Designing a nanobody against a Cytophagales histidine kinase

The target is a histidine kinase from Cytophagales, possibly a single domain of it: MELSALDFQQARIKQVLFKSRLRSVLYGVREADEAMFSRQGNALGQWLDTVVKPHYGHHPEVREIDRTLQQMLSTGRSLATQYQRGLIEEARQGLDQINQQADRLTTLFDQLSHRVAIGA

The starting binder is a nanobody, numbered sequentially rather than by an antibody scheme: DVQLVESGGGLVQAGGSLRLSCAASGFLFKDSFLYWGRQAPGKGREWVSFISAKGGFKAYASSVKGRFTISRDNAKNTLYLQMNNLKPEDTALYYCAKIDEESGSLKESWGQGTQVTVSS

All structures here are computer models, and each effect on binding is predicted by scoring them, not measured.

1. What comes of S103G, which removes a small hydroxyl side chain from the binder's CDR3? It is expected to make no real difference. Neither the starting design nor the mutant can be placed reliably on the target, so there are no contacts to compare. The starting design remains the baseline, the design on which the next mutant is built.

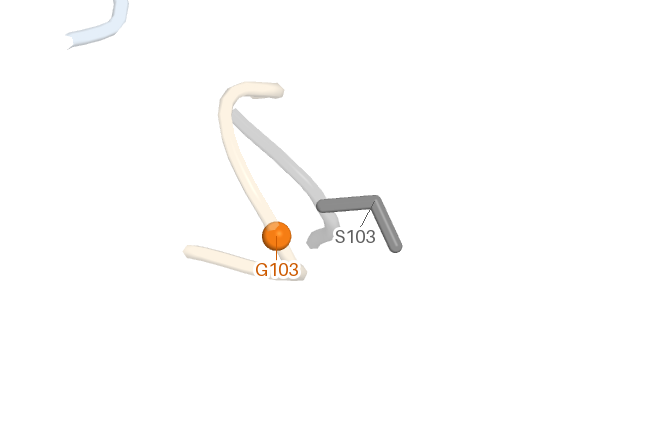
S103G is shown with the old side chain in gray and the new in orange, with no target residue (blue in the close-ups) near enough to be drawn. Throughout, dashed lines are the polar contacts of just the one model drawn; the text follows the consensus of the predictions, so the two can differ.

2. Does G55D, which adds a negative charge to CDR2, alter predicted binding? By the score, this mutant is about level with the baseline. Its position on the target is still uncertain, so no partner can be assigned to the aspartate, and the change is set aside.

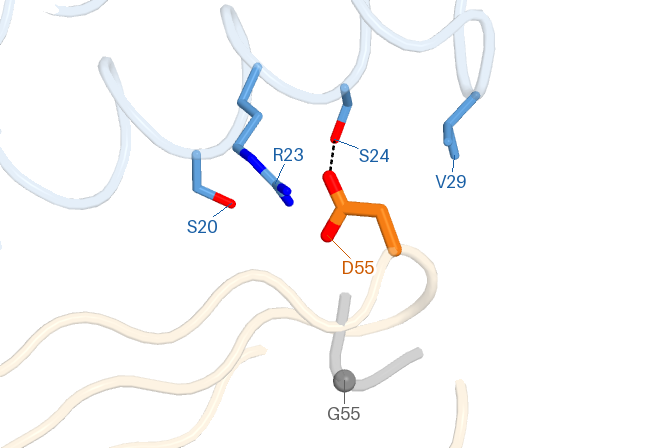
G55D is shown near target Ser20, Arg23, Ser24 and Val29, with the old binder laid onto the new pose.

3. How does F57N fare, trading an aromatic ring in CDR2 for a small amide? It is expected to hurt. With no dependable model of either complex, contacts cannot explain the loss, and the baseline keeps Phe57.

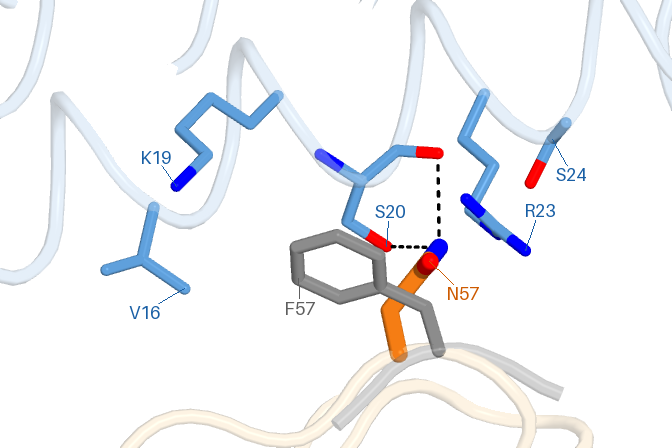
F57N is shown with target Val16, Lys19, Ser20, Arg23 and Ser24.

4. What about F57T, which puts a short, branched, polar residue in the same place? The mutant is inferior by the score and is dropped. Both polar replacements thus do worse than phenylalanine in the starting design, though the placement is again too uncertain to say why.

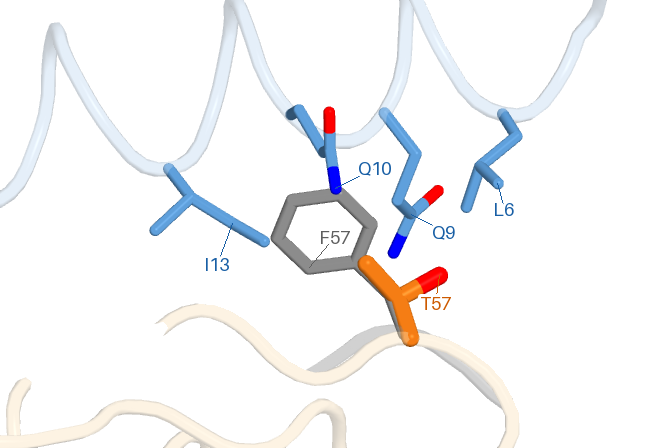
F57T is shown near target Leu6, Gln9, Gln10 and Ile13, with the old binder laid onto the new pose.

5. What happens when K54E/G55D makes neighboring CDR2 positions acidic? The pair is expected to help, and it becomes the baseline. The nanobody now has a credible position, in which its Glu54 hydrogen-bonds to target Ser24, rests against Val29 and forms a salt bridge with Arg30. Binder Asp55 has no consistent partner. Since G55D alone was neutral, K54E probably matters, by itself or in combination, perhaps because it removes a positive charge from beside the target's arginines.

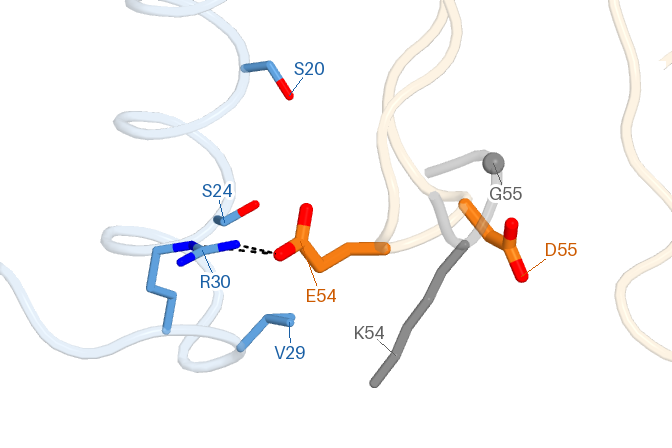
K54E/G55D is shown with target Ser20, Ser24, Val29 and Arg30.

6. What is the effect of F33Y, which adds a hydroxyl to a ring in CDR1? This mutant is superior by the score and is carried forward. Binder Phe33 lay against target Leu17; Tyr33 keeps that contact, reaches Arg21 and hydrogen-bonds to Arg30. Elsewhere, binder Glu101 settles against target Ala43 and bonds to its backbone. Tyrosine plausibly suits this spot because it offers a ring to the leucine and a polar tip to the residues around it.

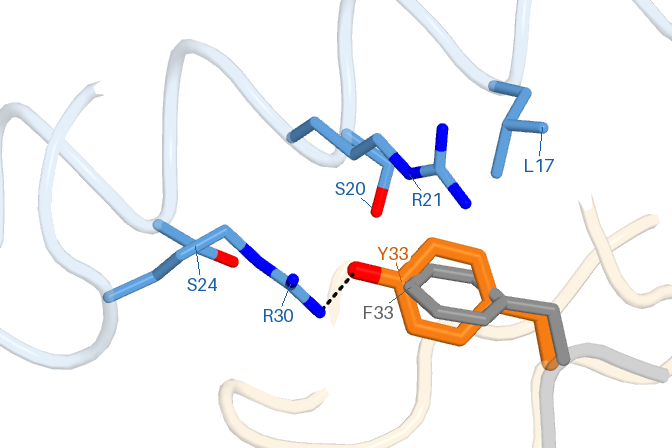
F33Y is shown with target Leu17, Ser20, Arg21, Ser24 and Arg30.

7. How does CDR3 respond to I99P? The change is expected to hurt badly and is discarded. In the baseline, binder Ile99 makes hydrophobic contact with target Ile13, whereas the mutant has no reliable placement at all. Proline restricts the backbone and lacks an amide hydrogen, so it may distort the base of the loop.

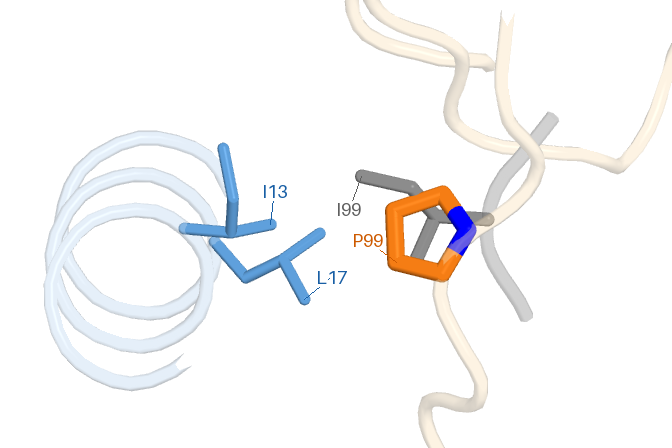
I99P is shown with target Ile13 and Leu17.

8. Where does S52G/F57N/S105Q stand, with smaller residues in CDR2 and a longer one in CDR3? Superior by the score, it becomes the baseline. Binder Gly52 only grazes target Ser20, as the serine did, and Asn57 meets target Ser20 and Arg23, as the phenylalanine did. Binder Gln105 turns a faint contact with target Gln46 into a hydrogen bond. In CDR1, the Asp31 backbone now bonds to target Arg30, and Tyr33 gains contact with target Ser20 and a bond to Ser24. The salt bridges from binder Glu54 to target Arg30 and from binder Asp55 to target Arg23 are lost. No single change can be credited, but F57N, unfavorable in the starting design, is acceptable in this setting.

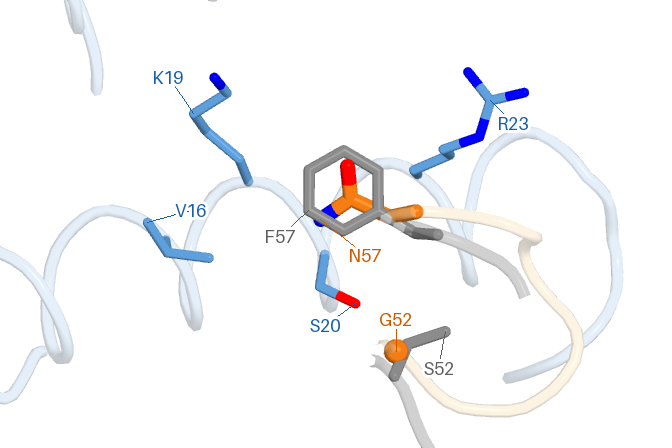
F57N and S52G are shown with target Val16, Lys19, Ser20 and Arg23.

9. What follows from Y33D/G104Q, an acid in CDR1 and an amide in CDR3? The combination is expected to hurt severely, so the baseline stands. Binder Asp33 still touches target Leu17 and forms salt bridges with Arg21 and Arg30, but it lacks the tyrosine's contact with Ser20 and hydrogen bond to Ser24. Binder Gly104 skimmed target Gln40 through Ala43 and Gln46, while Gln104 presses on Gly41. The cost could lie in the missing ring, in crowding at the target's loop, or in both; the new salt bridges do not cover it.

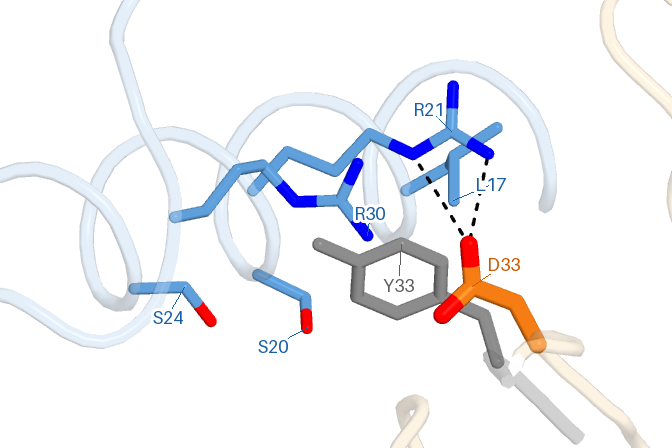
Y33D is shown with target Leu17, Ser20, Arg21, Ser24 and Arg30.

10. How do the larger rings of Y35W/D100Y/S103H, in CDR1 and CDR3, affect the design? By the score the mutant is far inferior, and it is not kept. In the baseline, binder Tyr35 sits against target Ile13, binder Asp100 has no lasting partner, and the backbone of binder Ser103 bonds to target Gln46. The mutant cannot be positioned with any certainty. Excess bulk is a reasonable guess, though the changes cannot be judged separately.

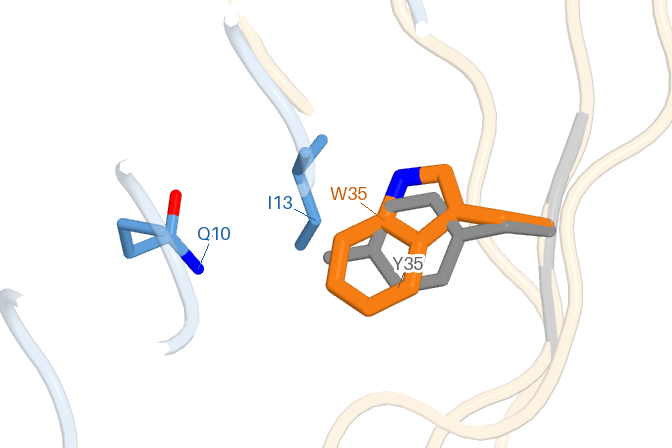
Y35W is shown near target Gln10 and Ile13, with the mutant laid onto the earlier design's pose.

11. What does I99V do, shortening a CDR3 side chain by one carbon? It is expected to help greatly, and the baseline adopts it. Binder Ile99 by now only brushes target Ile13 and Leu17, whereas Val99 fits against Leu17. In CDR2, Glu54 gains a salt bridge with target Arg23 and hydrogen bonds to the side chain and backbone of Ser24, while binder Asp55 gives up contacts with target Ser20, Arg23 and Ser24. The smaller branched residue may let the whole binder seat better along the target helix.

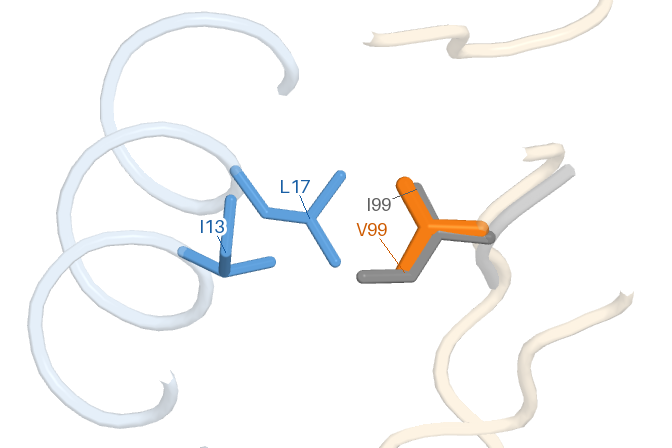
I99V is shown with target Ile13 and Leu17.

12. What results when D100G/Q105L takes polar groups out of CDR3? The mutant is far inferior by the score and is rejected. Binder position 100 stays at the fringe of target Leu17. Binder Leu105 cannot make the glutamine's hydrogen bond to target Gln46 and only grazes that residue and Ala43, and binder Glu54 loses part of its hold on target Ser24. Leucine may be ill suited to this polar site, or glycine may loosen the loop.

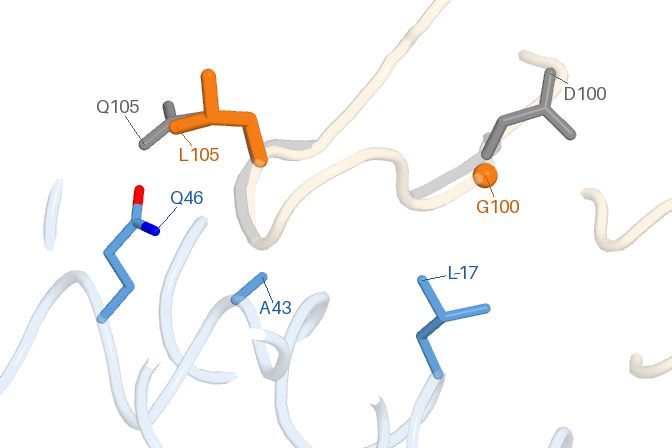
Q105L and D100G are shown with target Leu17, Ala43 and Gln46.

13. What if E54G removes the glutamate side chain from CDR2? Predicted binding is about unchanged, and the baseline keeps Glu54. Binder Gly54 retains only a light touch on target Val29, without the salt bridge to Arg23 or the bonds to Ser24, and binder Asn57 loses its bond to the backbone of target Ser20. The contacts do not explain so even a result. It suggests that the earlier gain owed more to removing lysine than to adding glutamate.

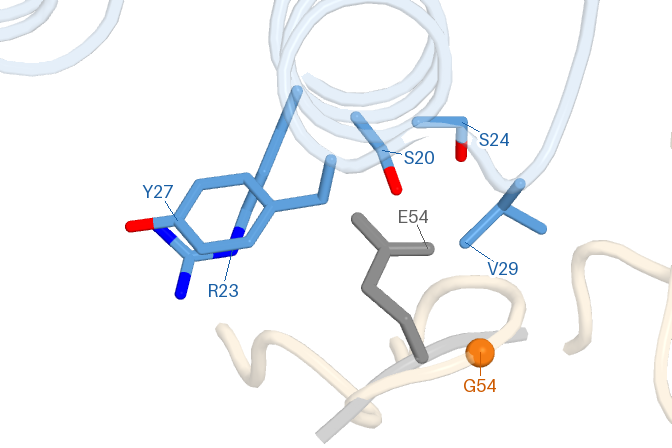
E54G is shown with target Ser20, Arg23, Ser24, Tyr27 and Val29.

14. How does F50Y, an added hydroxyl on a CDR2 ring, turn out? It is expected to hurt a great deal, so Phe50 stays. Both rings lie across target Val16, Leu17 and Ser20, and the tyrosine adds a hydrogen bond to Ser20. However, binder Tyr33 loses its bond to target Ser24, binder Asn57 its bond to the backbone of target Ser20, and binder Val99 its contact with target Leu17. The hydroxyl seems to unsettle its neighbors in a closely fitted patch.

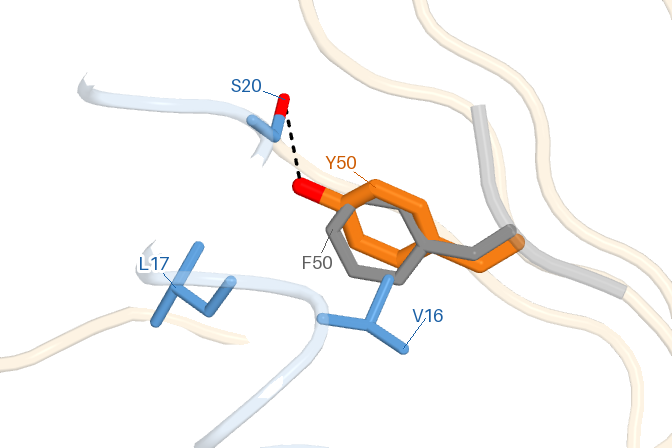
F50Y is shown with target Val16, Leu17 and Ser20.

15. What is predicted for Y33D/G104L, which pairs aspartate in CDR1 with leucine in CDR3? The score marks it as far inferior, and it is dropped. The baseline's Tyr33 engages target Leu17, Ser20, Arg21, Ser24 and Arg30, and its Gly104 lies close to the target loop around Gly41; the mutant has no trustworthy placement. Both mutants carrying Y33D fare very poorly, but both also replace Gly104, so either position could be responsible.

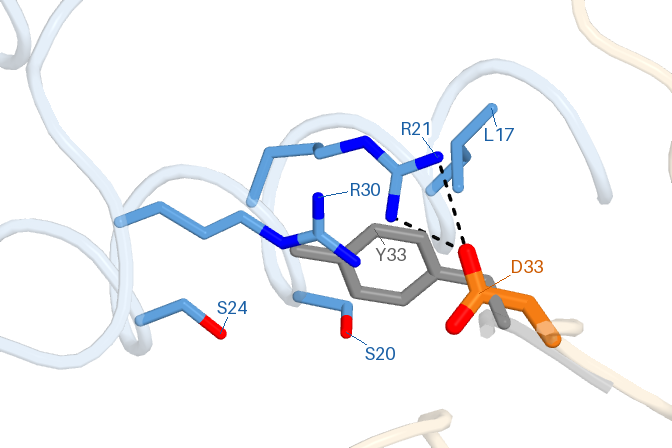
Y33D is shown among target Leu17, Ser20, Arg21, Ser24 and Arg30.

16. How does G56D/V99I/D100G compare, adding an acid to CDR2 while restoring isoleucine and removing an acid in CDR3? Together the changes are expected to hurt, and none is kept. Binder Asp56 forms a salt bridge with target Arg23, which the glycine hardly reached. Binder Ile99 contacts target Ile13 as well as Leu17, but binder Leu106 loses its own contact with Ile13. Position 100 of the binder remains marginal to target Leu17. Undoing the favorable I99V is a likely contributor, although this mutant does not isolate it.

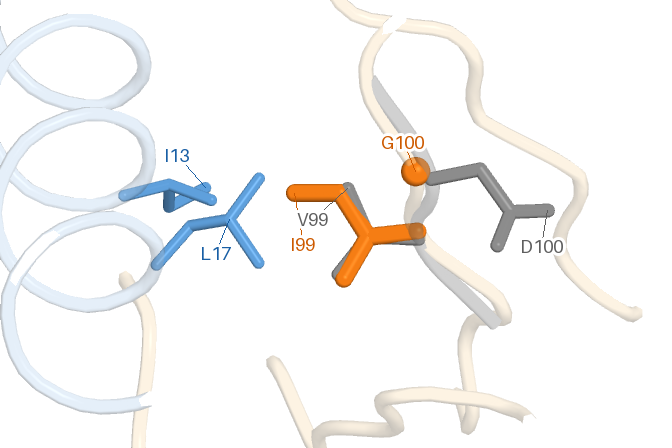
V99I and D100G are shown with target Ile13 and Leu17.

17. What does a proline in CDR2, A53P, bring? The mutant is superior by the score and becomes the baseline. Binder Ala53 scarcely reached target Val29, whereas Pro53 rests against it. The ring probably supplies useful nonpolar surface for this loop residue and may also steady CDR2.

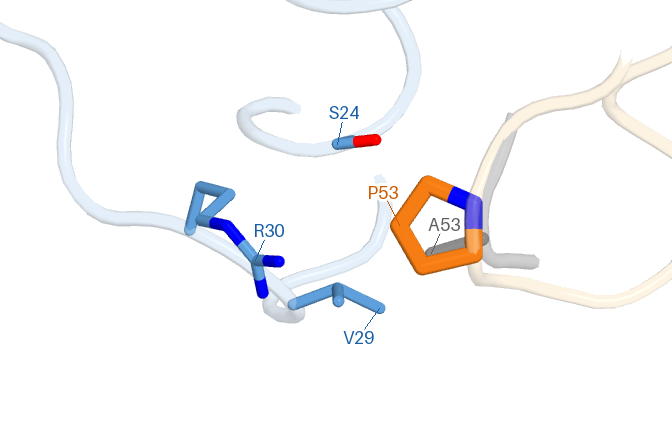
A53P is shown with target Ser24, Val29 and Arg30.

18. What happens when E54K/Q105S restores starting residues in CDR2 and CDR3? It is expected to hurt, and the baseline is retained. Binder Lys54 lies against target Tyr27 and Val29, without the glutamate's links to Arg23 and Ser24. Binder Ser105 hydrogen-bonds to target Gln46, which Gln105 only brushes in this baseline. Binder Asp31, Trp47 and Asn57 lose contacts with target Arg30, Val16 and Ser24, respectively. Because glycine was tolerated at position 54, a positive charge near the target's arginines is a likelier cause than the lost glutamate bonds, though Q105S may contribute.

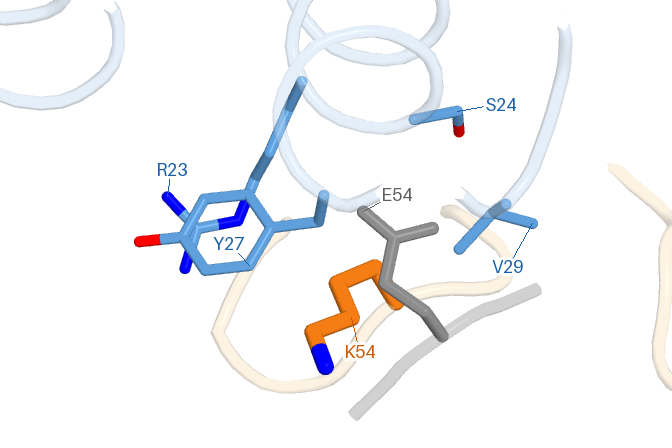
E54K is shown with target Arg23, Ser24, Tyr27 and Val29.

The best design overall is mutant 17, which carries F33Y/S52G/A53P/K54E/G55D/F57N/I99V/S105Q: DVQLVESGGGLVQAGGSLRLSCAASGFLFKDSYLYWGRQAPGKGREWVSFIGPEDGNKAYASSVKGRFTISRDNAKNTLYLQMNNLKPEDTALYYCAKVDEESGQLKESWGQGTQVTVSS

It is far superior to the starting design by the score, and its interface is modelled with confidence.

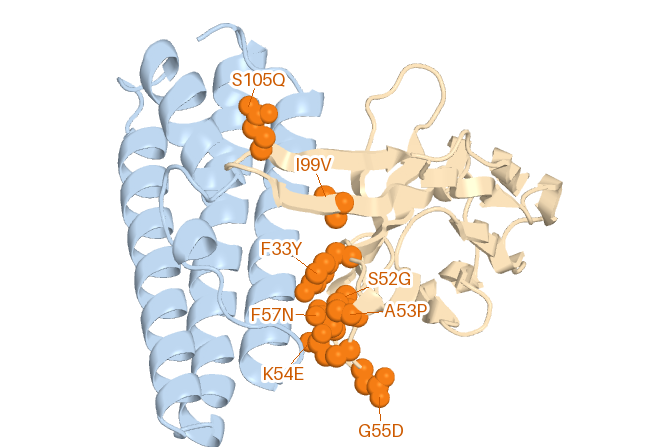
The whole final complex is shown with the target in pale blue, the binder in pale orange and the side chains that differ from the start as orange spheres.

The predictions favor a binder that closely covers the target's hydrophobic helical patch of Ile13, Val16 and Leu17. Binder Tyr35, Trp47, Phe50, Val99 and Leu106 do this, and single changes show how exact the fit needs to be: valine is much preferred to isoleucine at 99, and phenylalanine to tyrosine at 50. Where the patch meets target Ser20, Arg21 and Ser24, binder position 33 does better with tyrosine's ring and hydroxyl, and proline at 53 suits target Val29.

Polar contacts surround this core in the model. Binder Asp31 meets target Arg30; binder Glu54, Asp55 and Asn57 face target Ser20, Arg23 and Ser24; binder Glu101 pairs with target Arg21; and the backbone of binder Ser103 bonds to target Gln46. Farther along, binder Arg45, Glu46 and Glu108 reach target Leu6, Gln9 and Gln10, although no mutant tests them. Binder position 54 accepts glutamate or glycine, while lysine appears unfavorable.

The predictions argue against proline at binder position 99 and a hydroxyl on the ring at 50. Less certainly, because the changes came in groups, they disfavor aspartate at 33, larger residues at 104, bulkier rings at 35, 100 and 103, glycine at 100 and leucine at 105. They favor preserving the fit around target Ile13 and Leu17 over adding a salt bridge or hydrogen bond at its expense.